# Shaping a Minibinder Against an HxlR-Type Domain

A glycine sits at one end of this binding site, leaving a bare spot on a helix otherwise studded with side chains. It belongs to the target, an HTH hxlR-type domain-containing protein from Thermococcaceae.

Target sequence: MGDAPPILVTPGGEEVIRKLVLRALNENQRLILRSISGRHRSLNSLLEELSRKERKALSTLKLNARILKELGLIDYGTKENPRPVRLTEHGRMILSLLEVDGHE

Starting minibinder, 67 residues: SEIEEALEIQRGKIKFHRMMLKLMQEFNKNGNLDTPEGQAELRKLKRILKMMEEQAEAMEEEIEAMQ

The two are predicted to dock like this:
């Protein structure tokens, strides 16, 4: 028989997503996401700053930035078509989930 | 109306959850969720999304019945 489900508030979906994101993204990927501000002219400019400030190998940061771009969370230019590094809409959503519950 | 507003909100949540599920499935292909706990959370997300979709269908049917 055709029972329509009741209208319910769906609890916990965003928390489940947050847990998945915390498992799936490593510290370097989260660092890169947090650090995009629109003030960097290129990916290299951002990553060189992070390498100095956080004492992380530039090659490691470049690998993680490439992964973030392949996942659709960030975007940046190439030599042929230079563009500033930026968060995509998906990147912004992920970042907002990471900042919940620890925000003071 | 109130139910029409609730449906619009639910559709936005569904769209967000669908995008996130697709992203989590890409992480899963890369092995980033390859633990029992990660797989359990992925199954839970799928169940939650299905429930949200069923709730939206119920709201759509109720709106249809009101017209």
């Amino acid at each position: 028989m055709g029972d329509a489900p009741p209208i319910l508030v769906t609890p916990g979906g965003e928390e489940v997503i947050r847990k998945l994101v915390l498992r799936a993204l490593n510290e370097n990927q989260r660092l890169i996401l947090r650090s995009i501000s629109g003030r960097h002219r290129s990916l290299n400019s951002l990553l060189e700053e992070l390498s100095r400030k956080e004492r992380k190998a530039l090659s490691t940061l470049k690998l993680n930035a490439r992964i973030l771009k392949e996942l659709g969370l960030i975007d940046y230019g190439t030599k042929e078509n230079p563009r500033p590094v930026r968060l995509t809409e998906h990147g912004r959503m992920i970042l907002s989930l990471l900042e919940v519950d620890g925000h003071e | 109306s109130e139910i029409e507003e609730a449906l619009e909100i639910q559709r936005g949540k569904i769209k967000f959850h669908r995008m996130m599920l697709k992203l989590m499935q890409e992480f899963n292909k890369n092995g980033n969720l390859d633990t029992p706990e990660g797989q359990a959370e992925l199954r839970k997300l799928k169940r939650i999304l299905k429930m949200m979709e069923e709730q939206a269908e119920a709201m759509e049917e109720e709106i249809e019945a009101m017209q």

The binder's first helix runs from that glycine, target Gly13, across a hydrophobic surface that includes target Ile17, Leu71, Met93 and Ile94. A binder loop turns beside target Ala24, and the second helix returns along target Leu20, Val16 and Thr10.

All structures and outcomes here are computed, and none has been confirmed by experiment. Each mutant is built on and compared with the baseline, the best design so far. Residues belong to the binder unless marked as the target's.

## The loop and its flanking helices

The prediction for Asn32→Leu rates its effect on binding as strongly favorable. In the loop, asparagine touches target Ala24 and hydrogen-bonds to its backbone. Leucine gives up that bond but rests against both target Ala24 and Leu71, suggesting that covering this nonpolar patch is worth more. Although Phe16 loses touch with target Ile17, this mutant becomes the baseline.

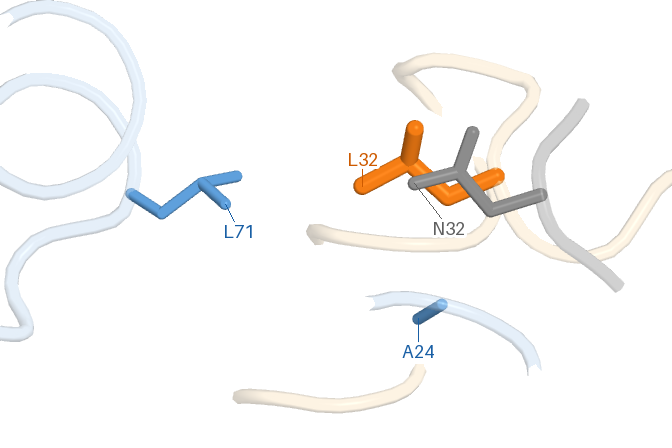
Asn32→Leu beside target Ala24 and Leu71, with the old side chain gray, the new one orange and target residues blue. Dashes in these pictures mark polar contacts in a single prediction; the text counts only contacts that most of the models share.

Glu37→Asp + Glu41→Phe + Glu62→Ile is expected to leave the binder holding the target far less tightly. In the second helix, Glu37 touches target Arg23 and Glu41 touches target Leu20, while Glu62 has no lasting partner. The mutant has no reliable bound structure, so the cause stays open.

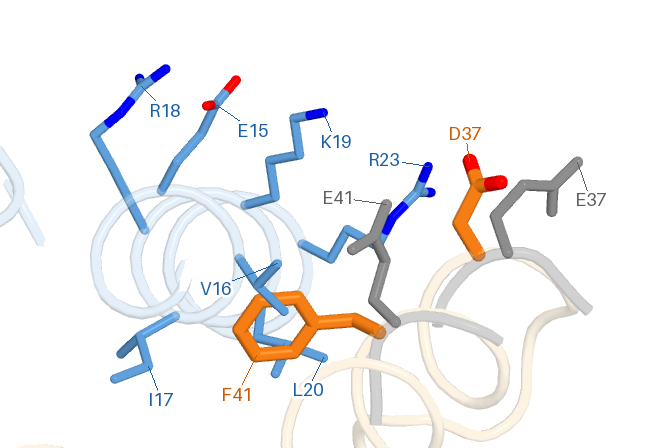
Glu41→Phe and Glu37→Asp laid onto the baseline pose, near target Lys19, Leu20 and Arg23.

Checked in silico, Phe27→Tyr + Leu42→Met + Gln55→Asn looks like a major downgrade. Phe27 sits among target Ala24, Leu25 and Leu71, Leu42 grazes target Leu20, and Gln55 hydrogen-bonds to target Thr10. A buried hydroxyl or a shortened amide could be costly, but the mutant cannot be placed well enough to tell.

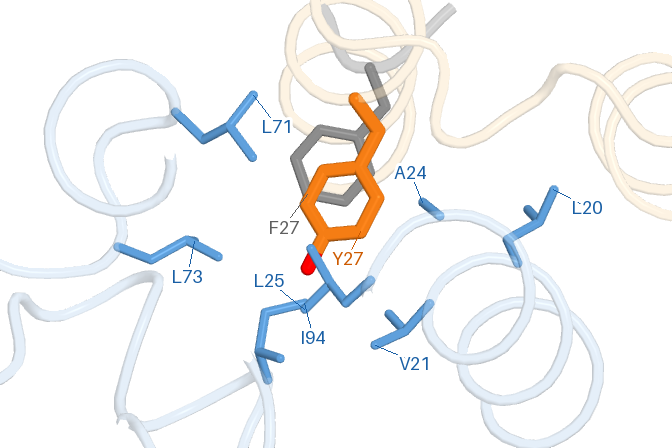
Phe27→Tyr laid onto the baseline pose, among target Ala24, Leu25 and Leu71.

Met24→Lys + Glu41→Tyr, when placed in the baseline, shifts predicted binding sharply for the worse. Met24, in the first helix, lies against target Leu20 and Val21. Lysine would bring a charge onto that oily surface, a plausible penalty, though no trustworthy pose emerges and the tyrosine may share the blame.

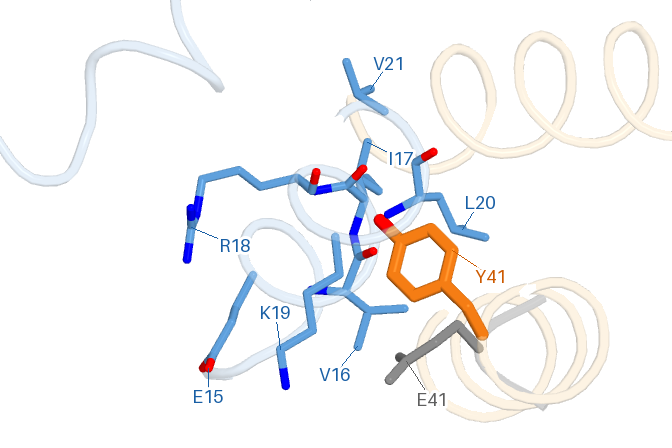
Glu41→Tyr laid onto the baseline pose, near target Val16, Lys19 and Leu20.

My read on Leu33→Phe + Leu45→Met is a large loss in predicted affinity. Both leucines meet target Leu20, one from the loop and one from the second helix, and Leu45 also meets target Ile17. Their compact, branched shape may matter, but the mutant's placement is too uncertain to show it.

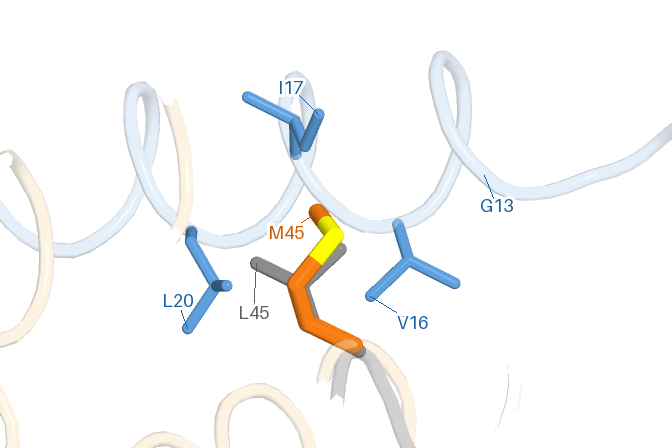
Leu45→Met laid onto the baseline pose, near target Val16, Ile17 and Leu20.

The computed effect of Met51→His + Gln55→Val on binding is strongly unfavorable. Met51 has no consistent target contact, whereas Gln55 hydrogen-bonds to target Thr10. Valine's side chain cannot make that bond and suits a helix less well. With no dependable pose, neither swap can be singled out.

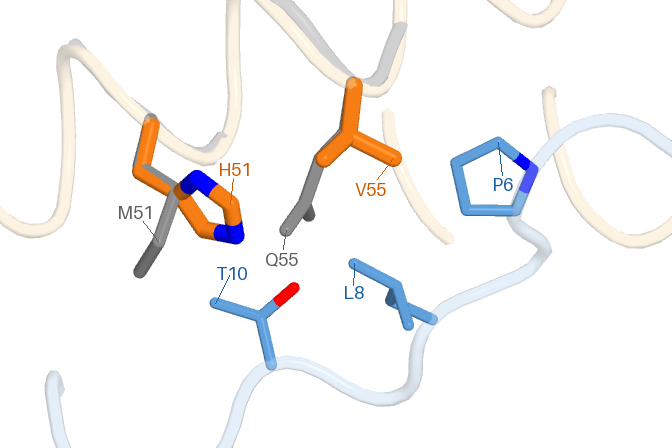
Gln55→Val and Met51→His laid onto the baseline pose, near target Pro6, Leu8 and Thr10.

Leu33→Phe + Leu42→His + Met59→His is predicted to leave the binder gripping far more loosely. Leu33 rests on target Leu20, Leu42 brushes it, and Met59 touches target Ile7. No convincing complex forms. Both mutants carrying Phe33 fare badly, which casts suspicion on it, although the polar histidines could also unsettle the second helix.

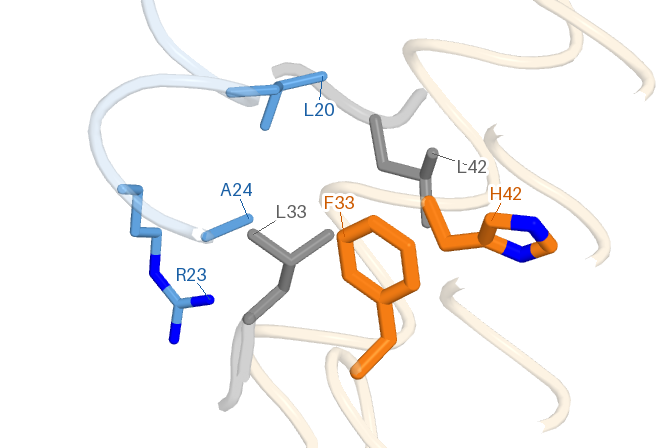
Leu33→Phe and Leu42→His near target Leu20, Arg23 and Ala24.

## The face of the first helix

In silico, Phe16→Pro + His17→Phe looks like a severe downgrade. Phe16 covers target Met93 and Leu97, while proline only skims the methionine and lacks the backbone hydrogen a helix needs. At position 17, phenylalanine keeps histidine's contact with target Gly13 and adds target Ile17. Proline is a natural suspect, but this pair cannot separate the two.

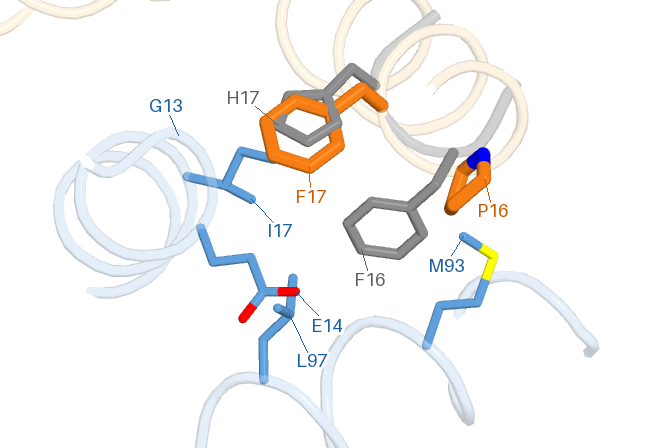
His17→Phe and Phe16→Pro near target Gly13, Ile17, Met93 and Leu97.

Placed in the baseline, Phe27→Trp shifts modelled binding unfavorably. Tryptophan keeps target Ala24, Leu25 and Leu71, adds target Val21 and Leu73, and hydrogen-bonds to the backbone of target Leu71. However, Leu23 loses target Leu73 and Met24 loses target Val21. The larger ring seems to gain its contacts at its neighbors' expense.

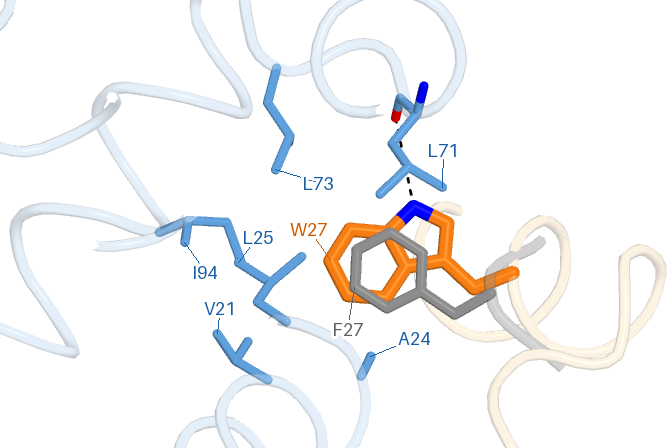
Phe27→Trp among target Val21, Ala24, Leu25, Leu71 and Leu73.

I read His17→Phe alone as a large loss in computed affinity. The new ring again touches target Ile17 as well as Gly13, while Met52 loses target Thr10. This swap therefore hurts even without the proline. The space over the glycine may suit histidine's smaller, polar ring better.

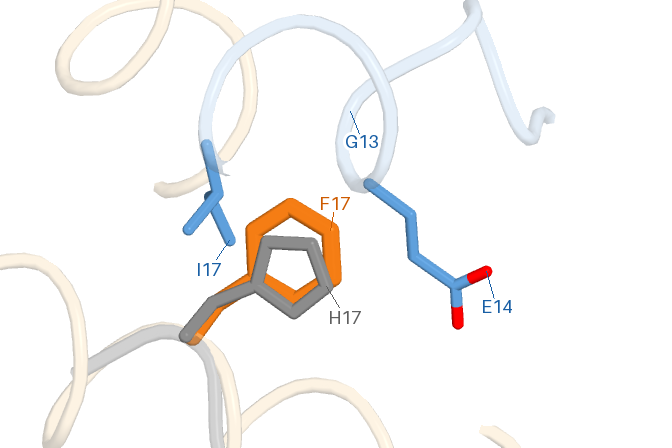
His17→Phe beside target Gly13, Glu14 and Ile17.

For Met19→Ile + Met24→Leu + Phe27→Trp, the predicted effect on binding is favorable. Ile19 keeps target Met93 but drops target Glu89 and His90. Leu24 keeps target Leu20 and trades target Val21 for Ile17. Trp27 repeats its wider contacts and backbone hydrogen bond.

Since tryptophan alone hurts, the gain depends on one or both companions. Perhaps the shorter leucine makes room for the ring near target Val21. All three swaps enter the baseline.

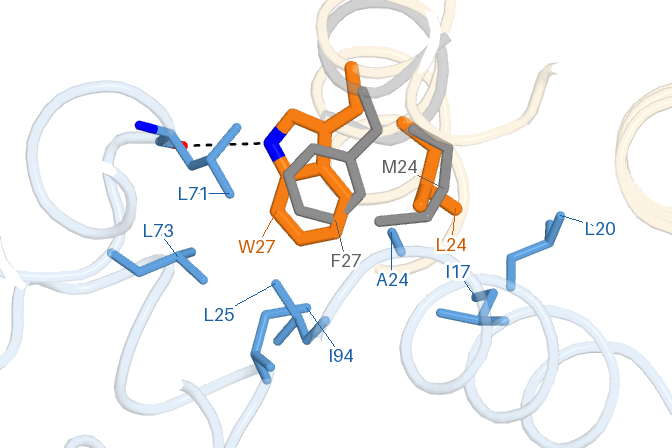
Phe27→Trp and Met24→Leu near target Ile17, Leu20, Ala24 and Leu71.

Phe16→Leu + Leu24→Lys + Leu42→Phe is expected to leave the binder much more weakly attached. Phe16 now touches target Glu14, Ile17, Met93 and Leu97, Leu24 meets target Ile17 and Leu20, and Leu42 hardly reaches that same leucine. The mutant's pose is unresolved. Lysine at 24 again accompanies a steep loss, consistent with a cost for burying charge, though it is not tested alone.

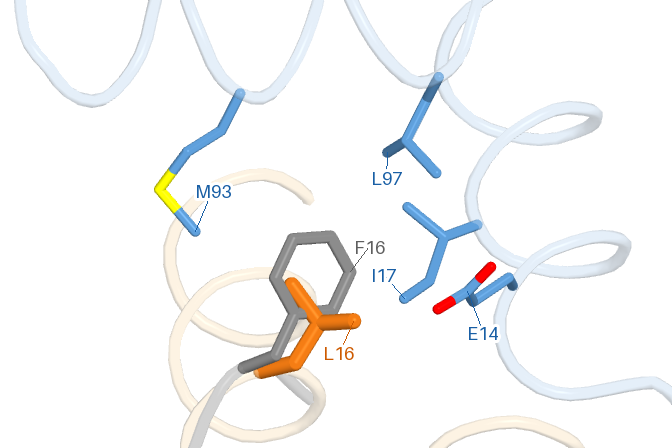
Phe16→Leu laid onto the baseline pose, near target Glu14, Ile17, Met93 and Leu97.

Checked computationally, His17→Arg looks like a big step down. Histidine lies against target Gly13 and Ile17, whereas arginine only grazes them and target Glu14. Leu24 also loses target Ile17. With both phenylalanine and arginine faring poorly, a size limit at this close approach seems likely.

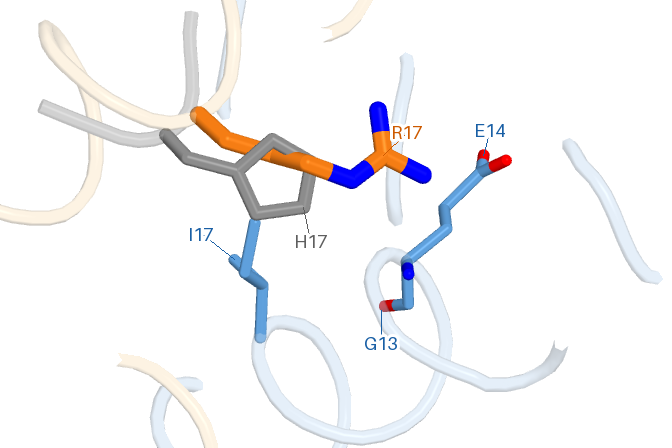
His17→Arg beside target Gly13, Glu14 and Ile17.

## The rim and the adjoining hydrophobic surface

Met59→Phe, when placed in the baseline, leaves predicted binding about where it was. Methionine, late in the second helix, now has no stable partner, while phenylalanine reaches target Leu8. Ile48 and Gln55 gain contacts with target Pro11 and Val9 respectively, but Leu24 loses target Ile17. These changes may cancel, and the swap is not kept.

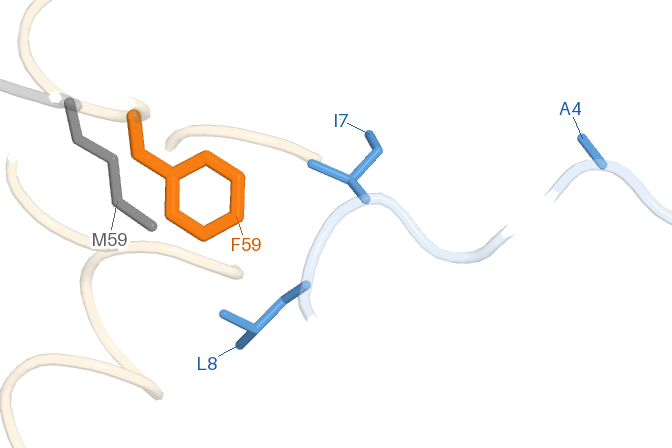
Met59→Phe near target Ala4, Ile7 and Leu8.

My read on Leu32→Asp is a loss in modelled affinity. Aspartate keeps target Ala24 but lets go of target Leu71, and Trp27 loses its hydrogen bond to that leucine. Leu23 and Leu24 shed contacts too, despite gains elsewhere. Like the original asparagine, aspartate seems too polar for this patch.

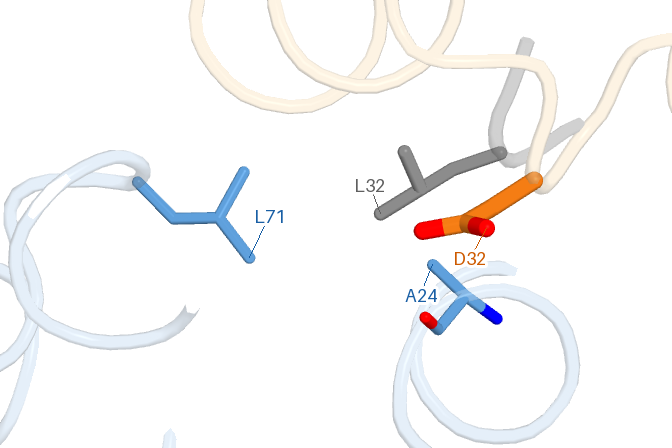
Leu32→Asp beside target Ala24 and Leu71.

The prediction for Gln55→Met rates its effect on binding as essentially null. Glutamine no longer holds target Thr10 in this baseline, and methionine finds no regular partner either. The position appears to contribute little here, and glutamine stays.

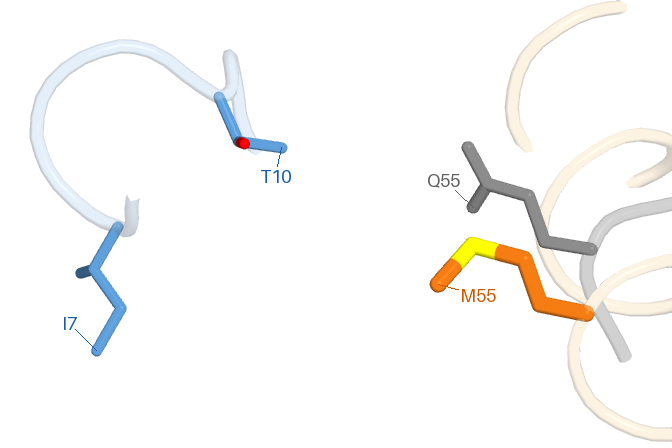
Gln55→Met near target Ile7 and Thr10.

Asn30→Lys + Glu41→Asp is predicted to leave the binder holding the target more tightly. At the end of the first helix, Lys30 leans on target Leu71, where asparagine has no lasting contact. Asp41 keeps target Leu20 and forms salt bridges with target Lys19 and Arg23, perhaps because the shorter side chain positions its charge better.

Meanwhile, Trp27 gains target Ile94 and Glu37 loses target Arg23. Either swap could drive the improvement, and both join the baseline.

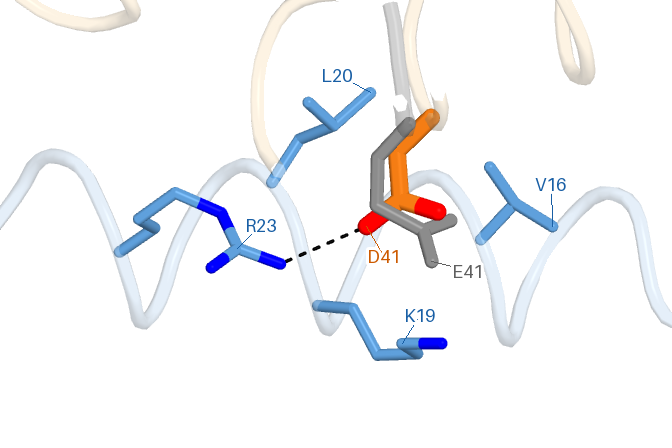
Glu41→Asp near target Val16, Lys19, Leu20 and Arg23.

In silico, Leu32→Phe + Met51→Trp looks like a wash. Phe32 keeps target Leu71 and exchanges target Ala24 for Ile67 and Glu70. Trp51 reaches target Pro5, where methionine only brushes target Val9. Phe16, Trp27 and Lys30 give up hydrophobic contacts, so the added bulk seems merely to redistribute the packing. The baseline stands.

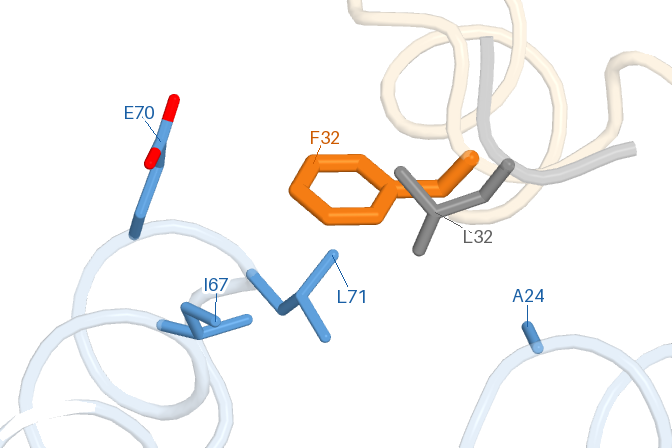
Leu32→Phe near target Ala24, Ile67, Glu70 and Leu71.

Introduced into the baseline, Met20→Tyr + Lys30→Arg shifts computed binding unfavorably. Tyr20 retains target Ile17 and Met93, adds target Ile94 and Leu97, and hydrogen-bonds to the backbone of target Met93. Arg30 leaves target Leu71 to bond with the backbone of target Glu70. Yet Phe16 loses target Met93 and Leu97, and Trp27 loses its hydrogen bond. The newcomers may be displacing more useful interactions.

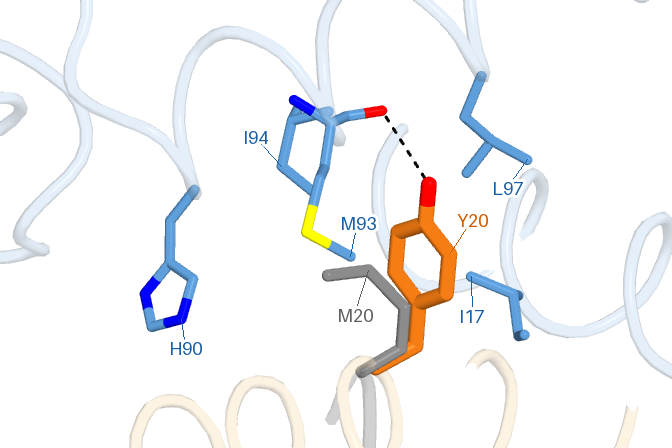
Met20→Tyr among target Ile17, Met93, Ile94 and Leu97.

## The whole interface

The best design overall carries Met19→Ile + Met24→Leu + Phe27→Trp + Asn30→Lys + Asn32→Leu + Glu41→Asp. It is predicted to bind far better than the start, and its interface is modelled with confidence.

Final sequence: SEIEEALEIQRGKIKFHRIMLKLLQEWNKKGLLDTPEGQADLRKLKRILKMMEEQAEAMEEEIEAMQ

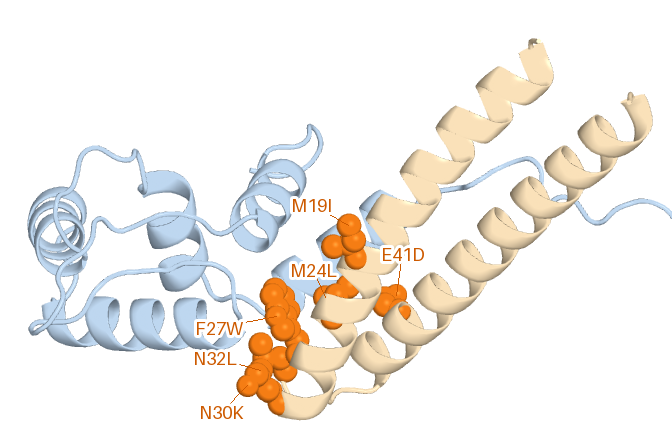
The final complex, with the target pale blue, the binder pale orange and side chains that differ from the start as orange spheres.

The predictions favor a hydrophobic residue at loop position 32 that reaches target Leu71, with leucine giving the clearest single gain. Along the first helix, they favor Phe16, Ile19, Met20, Leu23 and Leu24 as a nonpolar face over target Ile17, Leu20, Met93, Ile94 and Leu97, and histidine at 17 over target Gly13. Tryptophan at 27 fits beside target Leu71, but appears in an improved design only together with Ile19 and Leu24.

At the rim, the favored pair is Lys30 against target Leu71 and Asp41 facing target Lys19 and Arg23. Leu33 and Leu45 complete the packing against target Leu20 and Ile17, while larger hydrophobic groups at 51 and 59 bring no evident benefit.

The predictions argue against bulkier residues at 17 and small polar ones at 32. Less certainly, because these swaps come in groups, they disfavor proline at 16, tyrosine at 20, lysine at 24 and phenylalanine at 33. Judge any larger side chain by what its neighbors lose as well as by what it gains.